Nanobody design against 7,8-dihydroneopterin aldolase

The target was 7,8-dihydroneopterin aldolase from Actinomycetes, an enzyme of folate biosynthesis.

Target sequence: MSRPLVADLISLTGLRVRAHHGVYPQERERGQEFVIDIVMHCDTTAAARCDNLAHTIDYVRVTREVVAIAAGEPVNLIETLAERIARRVLAQDFVDKVDVTVHKPGADVGASVDDVCVTIHRERATSG

Starting nanobody (VHH) sequence: EVQLVESGGGLVQPGGSLTLSCAASGSIDGVLYHAWYRQAPGKKRELVAGIDKSGSTDYADSVKGRFTISRDNAKNSVYLQMNSLRAEDTAVYYCAVIIEGDMFEIHWGQGTLVTVSS

Modelled complex:
């Protein structure tokens, strides 16, 4: 194809996890809420034509794998967490690109803010 | 509170077999997923195998065909049958559960050591 197709999107929004990410000891000990949003860019045409789960993203599996990363091994930065989530989601069949947002609403930034988040955009490397 | 007790680890020769067990107790009503993770020295903890409430299973590519996860709901226990063990399977194996309450949480056992060596 000489032009990118406009992708269909499958979204997982508001995955709320308790996790221990952060650099401060109290974050590592007590944990806090993180919220994960994921937008997967894909082509749903074959799955819709055949009405067949084998031709689309297994979003139940994606959810479990994302929760396991987000609620799992602590990292220092939400940027790192977002990157790890993106890498795992891109390893799934049918996912061409992913947008990952990690929210850290409990972050202390020295001011009153509603949320601190990072959004990254990643795509599968093409061969050739 | 959720408690996970792993057992069955030990020393085994390459090509050998072990069965790991994980018994879950406490506040287990919201458990959605049981899993085994492993962590080798100097490496990140990685998923090995998992099983959800419907009985659907997942496996890491490196263990497919060699490891089998199973569940006994009456005992709130999961098992990992490990066959054709290799030196690279040497790790601390952790039982884990994903629980949905107000937020998703993962709970870990203390780990059981598996050493594959001649």

Numbering is sequential along each chain, not by an antibody scheme. The site on the target combined strand residues (Arg16, Val17, Arg18, Glu33), a helix face running from Arg61 to Ala71, the loop residues Gly72 and Glu73, and the helical Arg84 and Arg88. The starting nanobody, which served as the first lead, met target Arg64 with CDR1 and CDR2, while CDR3 spanned the strands and the helix. All structures and binding outcomes here were computed, and none was measured in an experiment.

1. Asp102→Gly/Met103→Glu, in CDR3, was predicted to impair binding. Binder Met103 had lain against target Arg16, Val17, Arg18 and Glu33. Glutamate formed a salt bridge with Arg18, but lost Val17 and brought its negative charge near Glu33, probably a poor exchange. Position 102 only grazed target Arg16 in either form. The starting design remained the current lead.

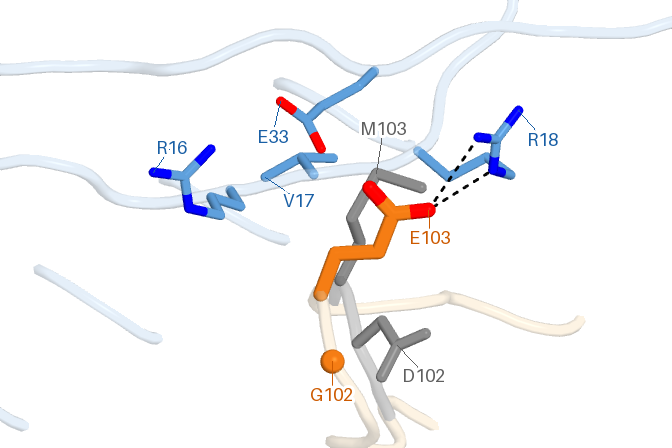
Met103→Glu/Asp102→Gly beside target Arg16, Val17, Arg18 and Glu33, with old side chains gray, new ones orange and target residues blue. The close-ups each come from a single predicted structure, whose polar contacts are dashed; the discussion ignores those that don't recur across predictions.

2. With Tyr33→Leu/Phe104→Tyr, predicted affinity rose. In CDR1, Leu33 still rested on target Arg64. In CDR3, Tyr104 kept the backbone-to-backbone hydrogen bonds with target Arg16 and Arg18, along with the packing against Val17 and Val67. Binder Leu32 gained a hydrophobic contact with Val67, which may have helped, although binder Asp58 now sat near the like-charged target Glu65. Neither substitution could be credited alone, and both were carried forward in the new lead.

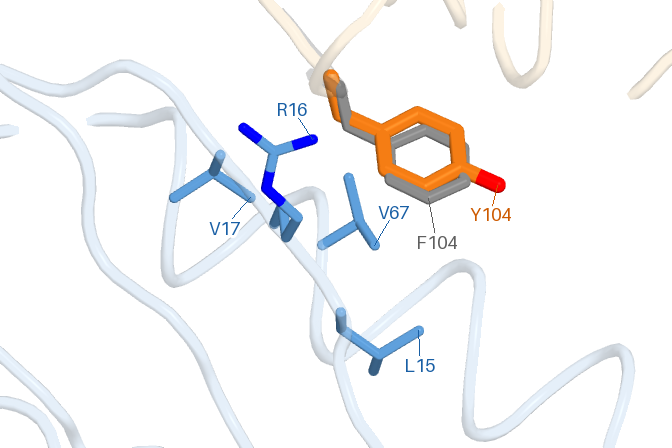
Phe104→Tyr with target Leu15, Arg16, Val17 and Val67.

3. Predicted affinity fell with Ser56→Asn/Met103→Glu. Position 56, in CDR2, stayed at the fringe of target Arg64. This time Glu103 retained all of methionine's contacts and added the salt bridge to target Arg18, yet it again lay close to Glu33. That repulsion, or the cost of stripping water from a carboxylate, may have outweighed the bridge.

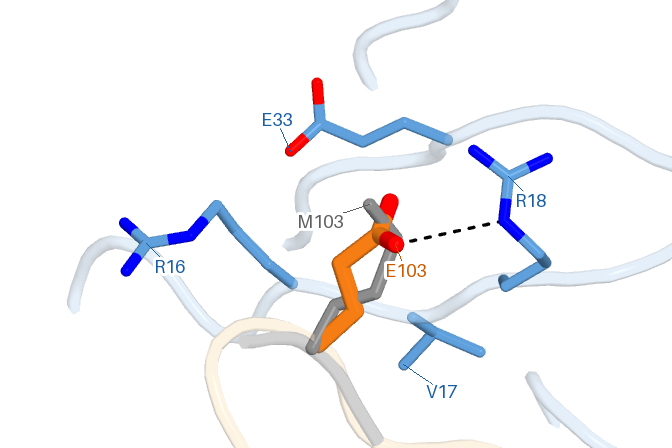
Met103→Glu among target Arg16, Val17, Arg18 and Glu33.

4. Leu33→Asp/Tyr104→Val was predicted to impair binding severely. The candidate could not be placed reliably on the target, so its contacts were unknown. In the current lead, Leu33 touched target Arg64 and Tyr104 covered Val17 and Val67. Giving up nonpolar surface at both places plausibly undermined the interface.

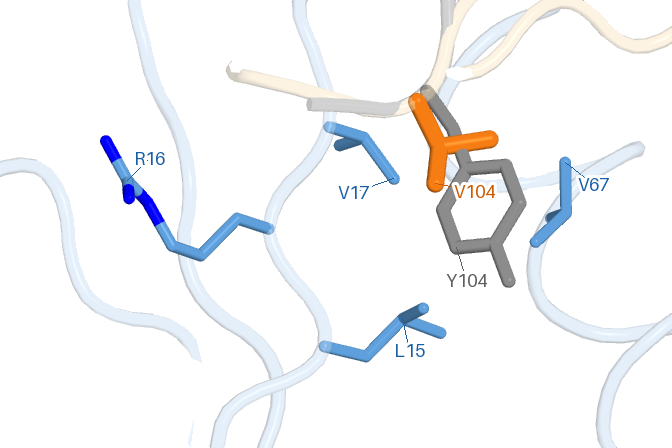
Tyr104→Val with target Leu15, Arg16, Val17 and Val67.

5. For Leu33→Ser/Asp102→Gln, predicted affinity fell sharply. Gln102 preserved a backbone hydrogen bond to target Arg16, but the small Ser33 hardly reached Arg64, and the nanobody shifted. Binder Asp52 lost its packing and salt bridge with Arg64, and Leu32 left target Val67. New contacts from binder Ile98 to Arg64 and Ile106 to Ala68 did not compensate. A larger side chain at 33 may have steadied the pose by supporting the arginine's hydrocarbon stem.

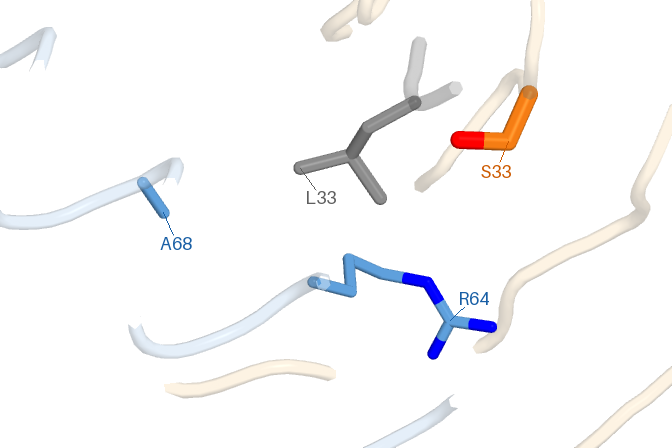
Leu33→Ser near target Arg64 and Ala68.

6. The candidate carrying Ser56→Thr/Ile98→Leu had lower predicted affinity than the current lead. Position 56 remained marginal, while position 98, in CDR3, moved from target Ala68 to Val67. Binder Ile106 picked up Ala68, and binder Leu32 lost Val67. Leucine and isoleucine differ only in branching, so shape seemed to matter on this helix as well as hydrophobicity.

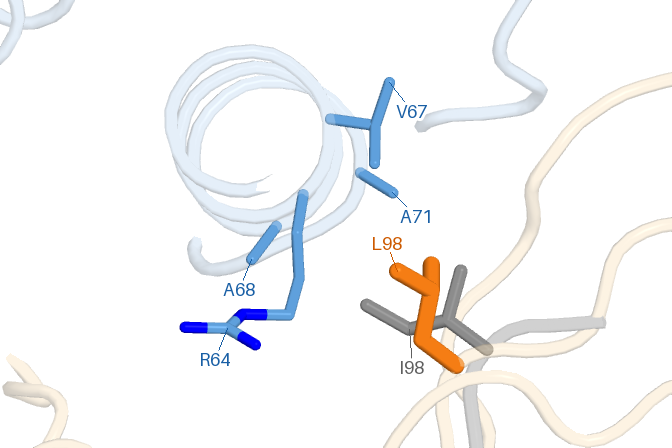
Ile98→Leu beside target Arg64, Val67, Ala68 and Ala71.

7. Met103→Val/Tyr104→Phe was predicted to impair binding. Val103 touched the same target residues as methionine. Phe104 kept its backbone hydrogen bonds and its contact with target Val67 but lost Val17, and binder Asp102 lost its backbone hydrogen bond to Arg16. CDR3 apparently fitted the strand less closely. Phenylalanine had reached Val17 in the starting design, however, so the missing hydroxyl was not a sufficient explanation.

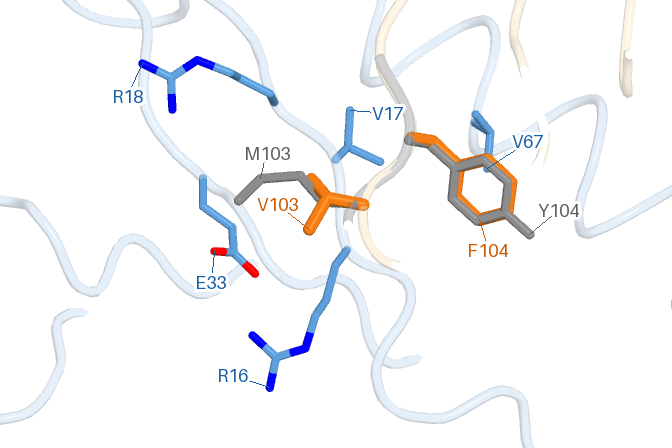
Tyr104→Phe/Met103→Val with target Arg16, Val17, Arg18, Glu33 and Val67.

8. Asp58→Arg/Ile106→Phe lowered predicted affinity. Reversing the charge at 58, in CDR2, traded a salt bridge with target Arg61 for one with Glu65 and put a positive group near target Arg88. In CDR3, Phe106 extended from target Ala71 to Gly72, while binder Ile98 lost Ala68 and Tyr104 lost Val17. Binder Lys44 escaped the like charge of target Arg84, but the new repulsion and lost packing probably cost more.

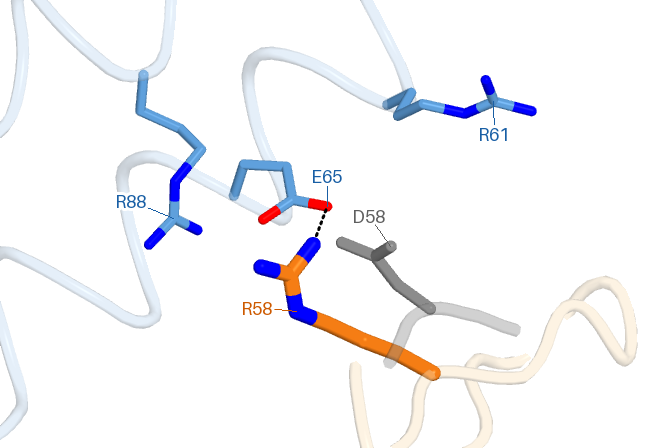
Asp58→Arg among target Arg61, Glu65 and Arg88.

9. Leu32→Phe/Asp102→Gly was predicted to improve binding. Leu32 had touched only target Val67, whereas the broader ring lay against both Arg64 and Val67. Gly102 gave up the backbone hydrogen bond to target Arg16. Elsewhere in the binder, framework Tyr37 gained a hydrogen bond to the backbone of target Ala68, Asp58 met Glu65, and Trp108 met Gly72. Closer seating along the helix was a likely explanation, though the two substitutions were not separated. This candidate became the current lead.

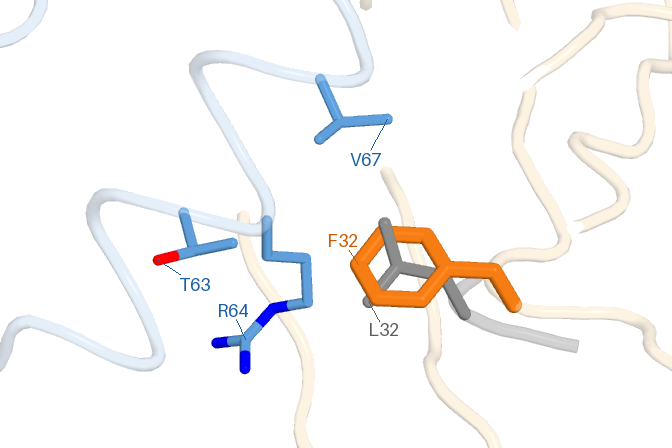
Leu32→Phe beside target Thr63, Arg64 and Val67.

10. Gly55→Ser/Thr57→Ala left predicted affinity essentially unchanged. Before and after, position 55 had no lasting contact with the target and position 57 only skimmed Arg64. These CDR2 positions seemed too peripheral for small changes to matter, and the current lead was kept.

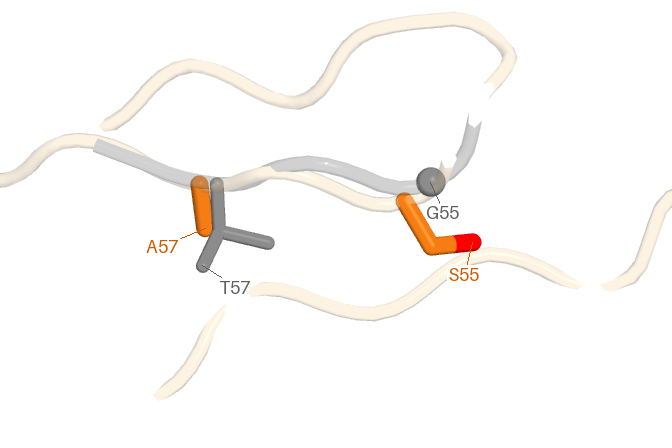
Thr57→Ala/Gly55→Ser, with no target residue close enough to be drawn.

11. With Asp58→Trp/Tyr104→Ile, predicted affinity fell steeply. In the current lead, binder Asp58 formed salt bridges with target Arg61 and Arg64. Neutral tryptophan lost both and merely rested on Glu65. Ile104 kept tyrosine's backbone hydrogen bonds and packing partners. The lost charge pairing was the most visible cause, although removing the ring at 104 may also have contributed.

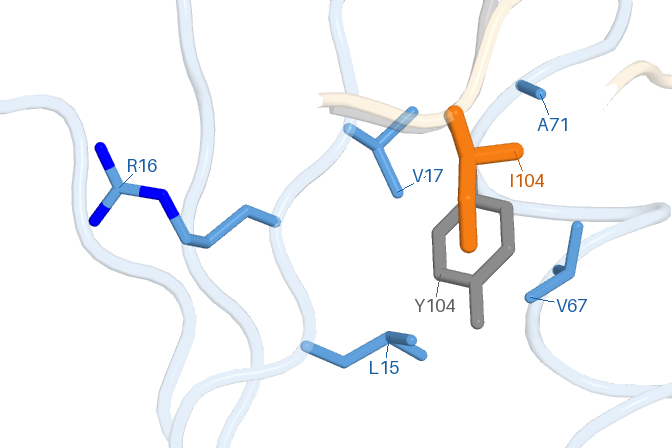
Tyr104→Ile with target Leu15, Arg16, Val17, Val67 and Ala71.

12. Phe32→Trp/Asp58→Lys was predicted to impair binding greatly. Trp32 added target Thr63 to its contacts, and Lys58 paired with Glu65, but the bridges from position 58 to Arg61 and Arg64 disappeared. Binder Asp52 also stopped packing against Arg64, and Ile98 against Ala68. As in candidate 8, pairing with the target's glutamate appeared a poor replacement for pairing with arginine.

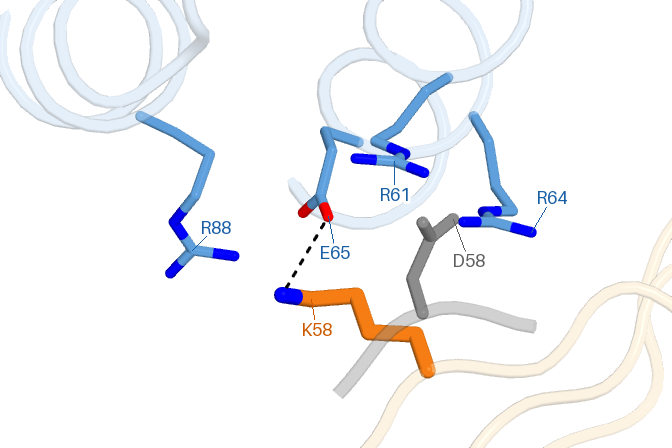
Asp58→Lys among target Arg61, Arg64, Glu65 and Arg88.

13. Leu33→Thr/Asp52→Glu brought a large fall in predicted affinity. Thr33 still touched target Arg64, but Glu52, in CDR2, lost aspartate's salt bridge to it and lay against target Val60, near the negative charge of the target's own Asp58. The pose moved: binder Phe32 left Val67 for Val60 and Thr63, Tyr37 switched its hydrogen bond from Ala68 to Glu65, and binder Arg45 lost its packing on Glu73. Conserving the charge at 52 was not enough, perhaps because of the extra length or weaker support from position 33.

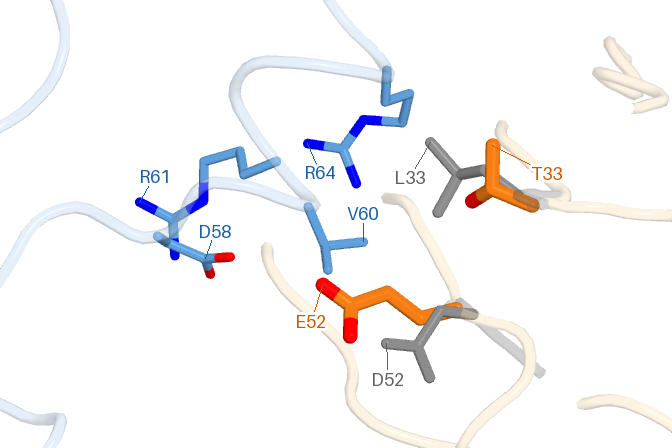
Asp52→Glu/Leu33→Thr with target Asp58, Val60, Arg61 and Arg64, the old binder laid onto the new pose.

14. After Ile99→Phe/Glu105→Ser, predicted affinity stayed about level. Neither residue at 99 engaged the target consistently. Glu105 had leaned on target Arg18, which serine scarcely reached, suggesting that this contact was worth little. Binder Lys44 also moved away from target Arg84 and met Glu73, possibly offsetting a small loss. These CDR3 substitutions were not adopted.

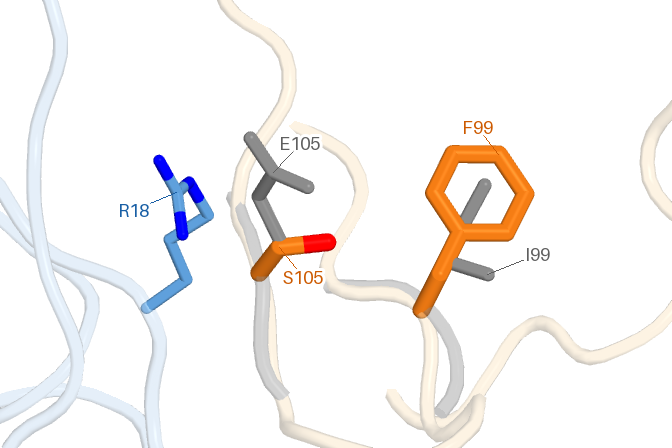
Glu105→Ser/Ile99→Phe with target Arg18.

15. Met103→Glu/Tyr104→Glu was predicted to impair binding drastically. No dependable arrangement of the complex emerged, leaving no new contacts to interpret. Both original side chains had covered target Val17, and Tyr104 also Val67. Adjacent carboxylates were presumably ill suited to a nonpolar patch bordered by target Glu33.

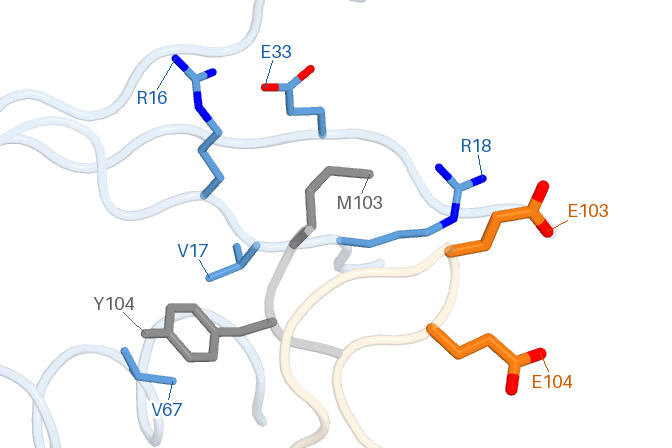
Tyr104→Glu/Met103→Glu laid onto the earlier design's pose, with target Arg16, Val17, Arg18, Glu33 and Val67.

16. For Ser56→Met/Tyr104→Val, predicted affinity fell far below that of the current lead. Met56, like serine, made only glancing contact with target Arg64. Val104 held the backbone hydrogen bonds and target Val67 but no longer reached Val17. Binder Asp58 also lost its packing on Glu65, and Ile98 on Ala68. Valine was probably too small to fill the space between strand and helix.

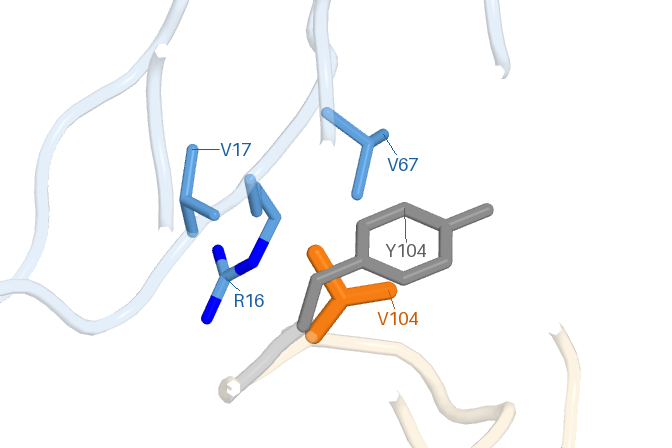
Tyr104→Val beside target Arg16, Val17 and Val67.

The best design overall was candidate 9, which differed from the start by Leu32→Phe/Tyr33→Leu/Asp102→Gly/Phe104→Tyr. Its predicted affinity was far higher than that of the starting nanobody, and its interface was modelled with moderate confidence.

Final sequence: EVQLVESGGGLVQPGGSLTLSCAASGSIDGVFLHAWYRQAPGKKRELVAGIDKSGSTDYADSVKGRFTISRDNAKNSVYLQMNSLRAEDTAVYYCAVIIEGGMYEIHWGQGTLVTVSS

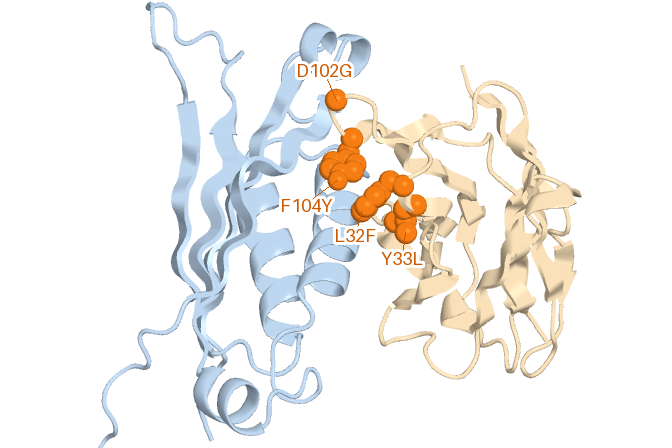
The whole final complex, with the target pale blue, the binder pale orange and the side chains that differ from the start as orange spheres.

Because substitutions came in pairs, the preferences at single positions remained inferences. On the target's strand, the predictions favored a CDR3 whose backbone bonded to Arg16 and Arg18, with a long, uncharged methionine at binder position 103 and an aromatic residue at 104, tyrosine in the best design, spanning target Val17 and Val67. On the helix, they favored nonpolar cover: binder Phe32 over Arg64 and Val67, Leu33 against Arg64, Ile98 on Val67 and Ala68, and Ile106 on Ala71. Beside that cover they favored short acidic side chains, with binder Asp52 paired to target Arg64 and binder Asp58 to both Arg61 and Arg64.

The predictions tolerated the changes tried at binder positions 55, 57, 99 and 105, and accommodated glycine at 102. They disfavored candidates with glutamate at 103, a nonaromatic residue at 104, a small polar or acidic residue at 33, a longer acid at 52, or a basic or bulky residue at 58. Overall, they favored close hydrophobic packing across strand and helix, flanked by aspartates facing the helix's arginines.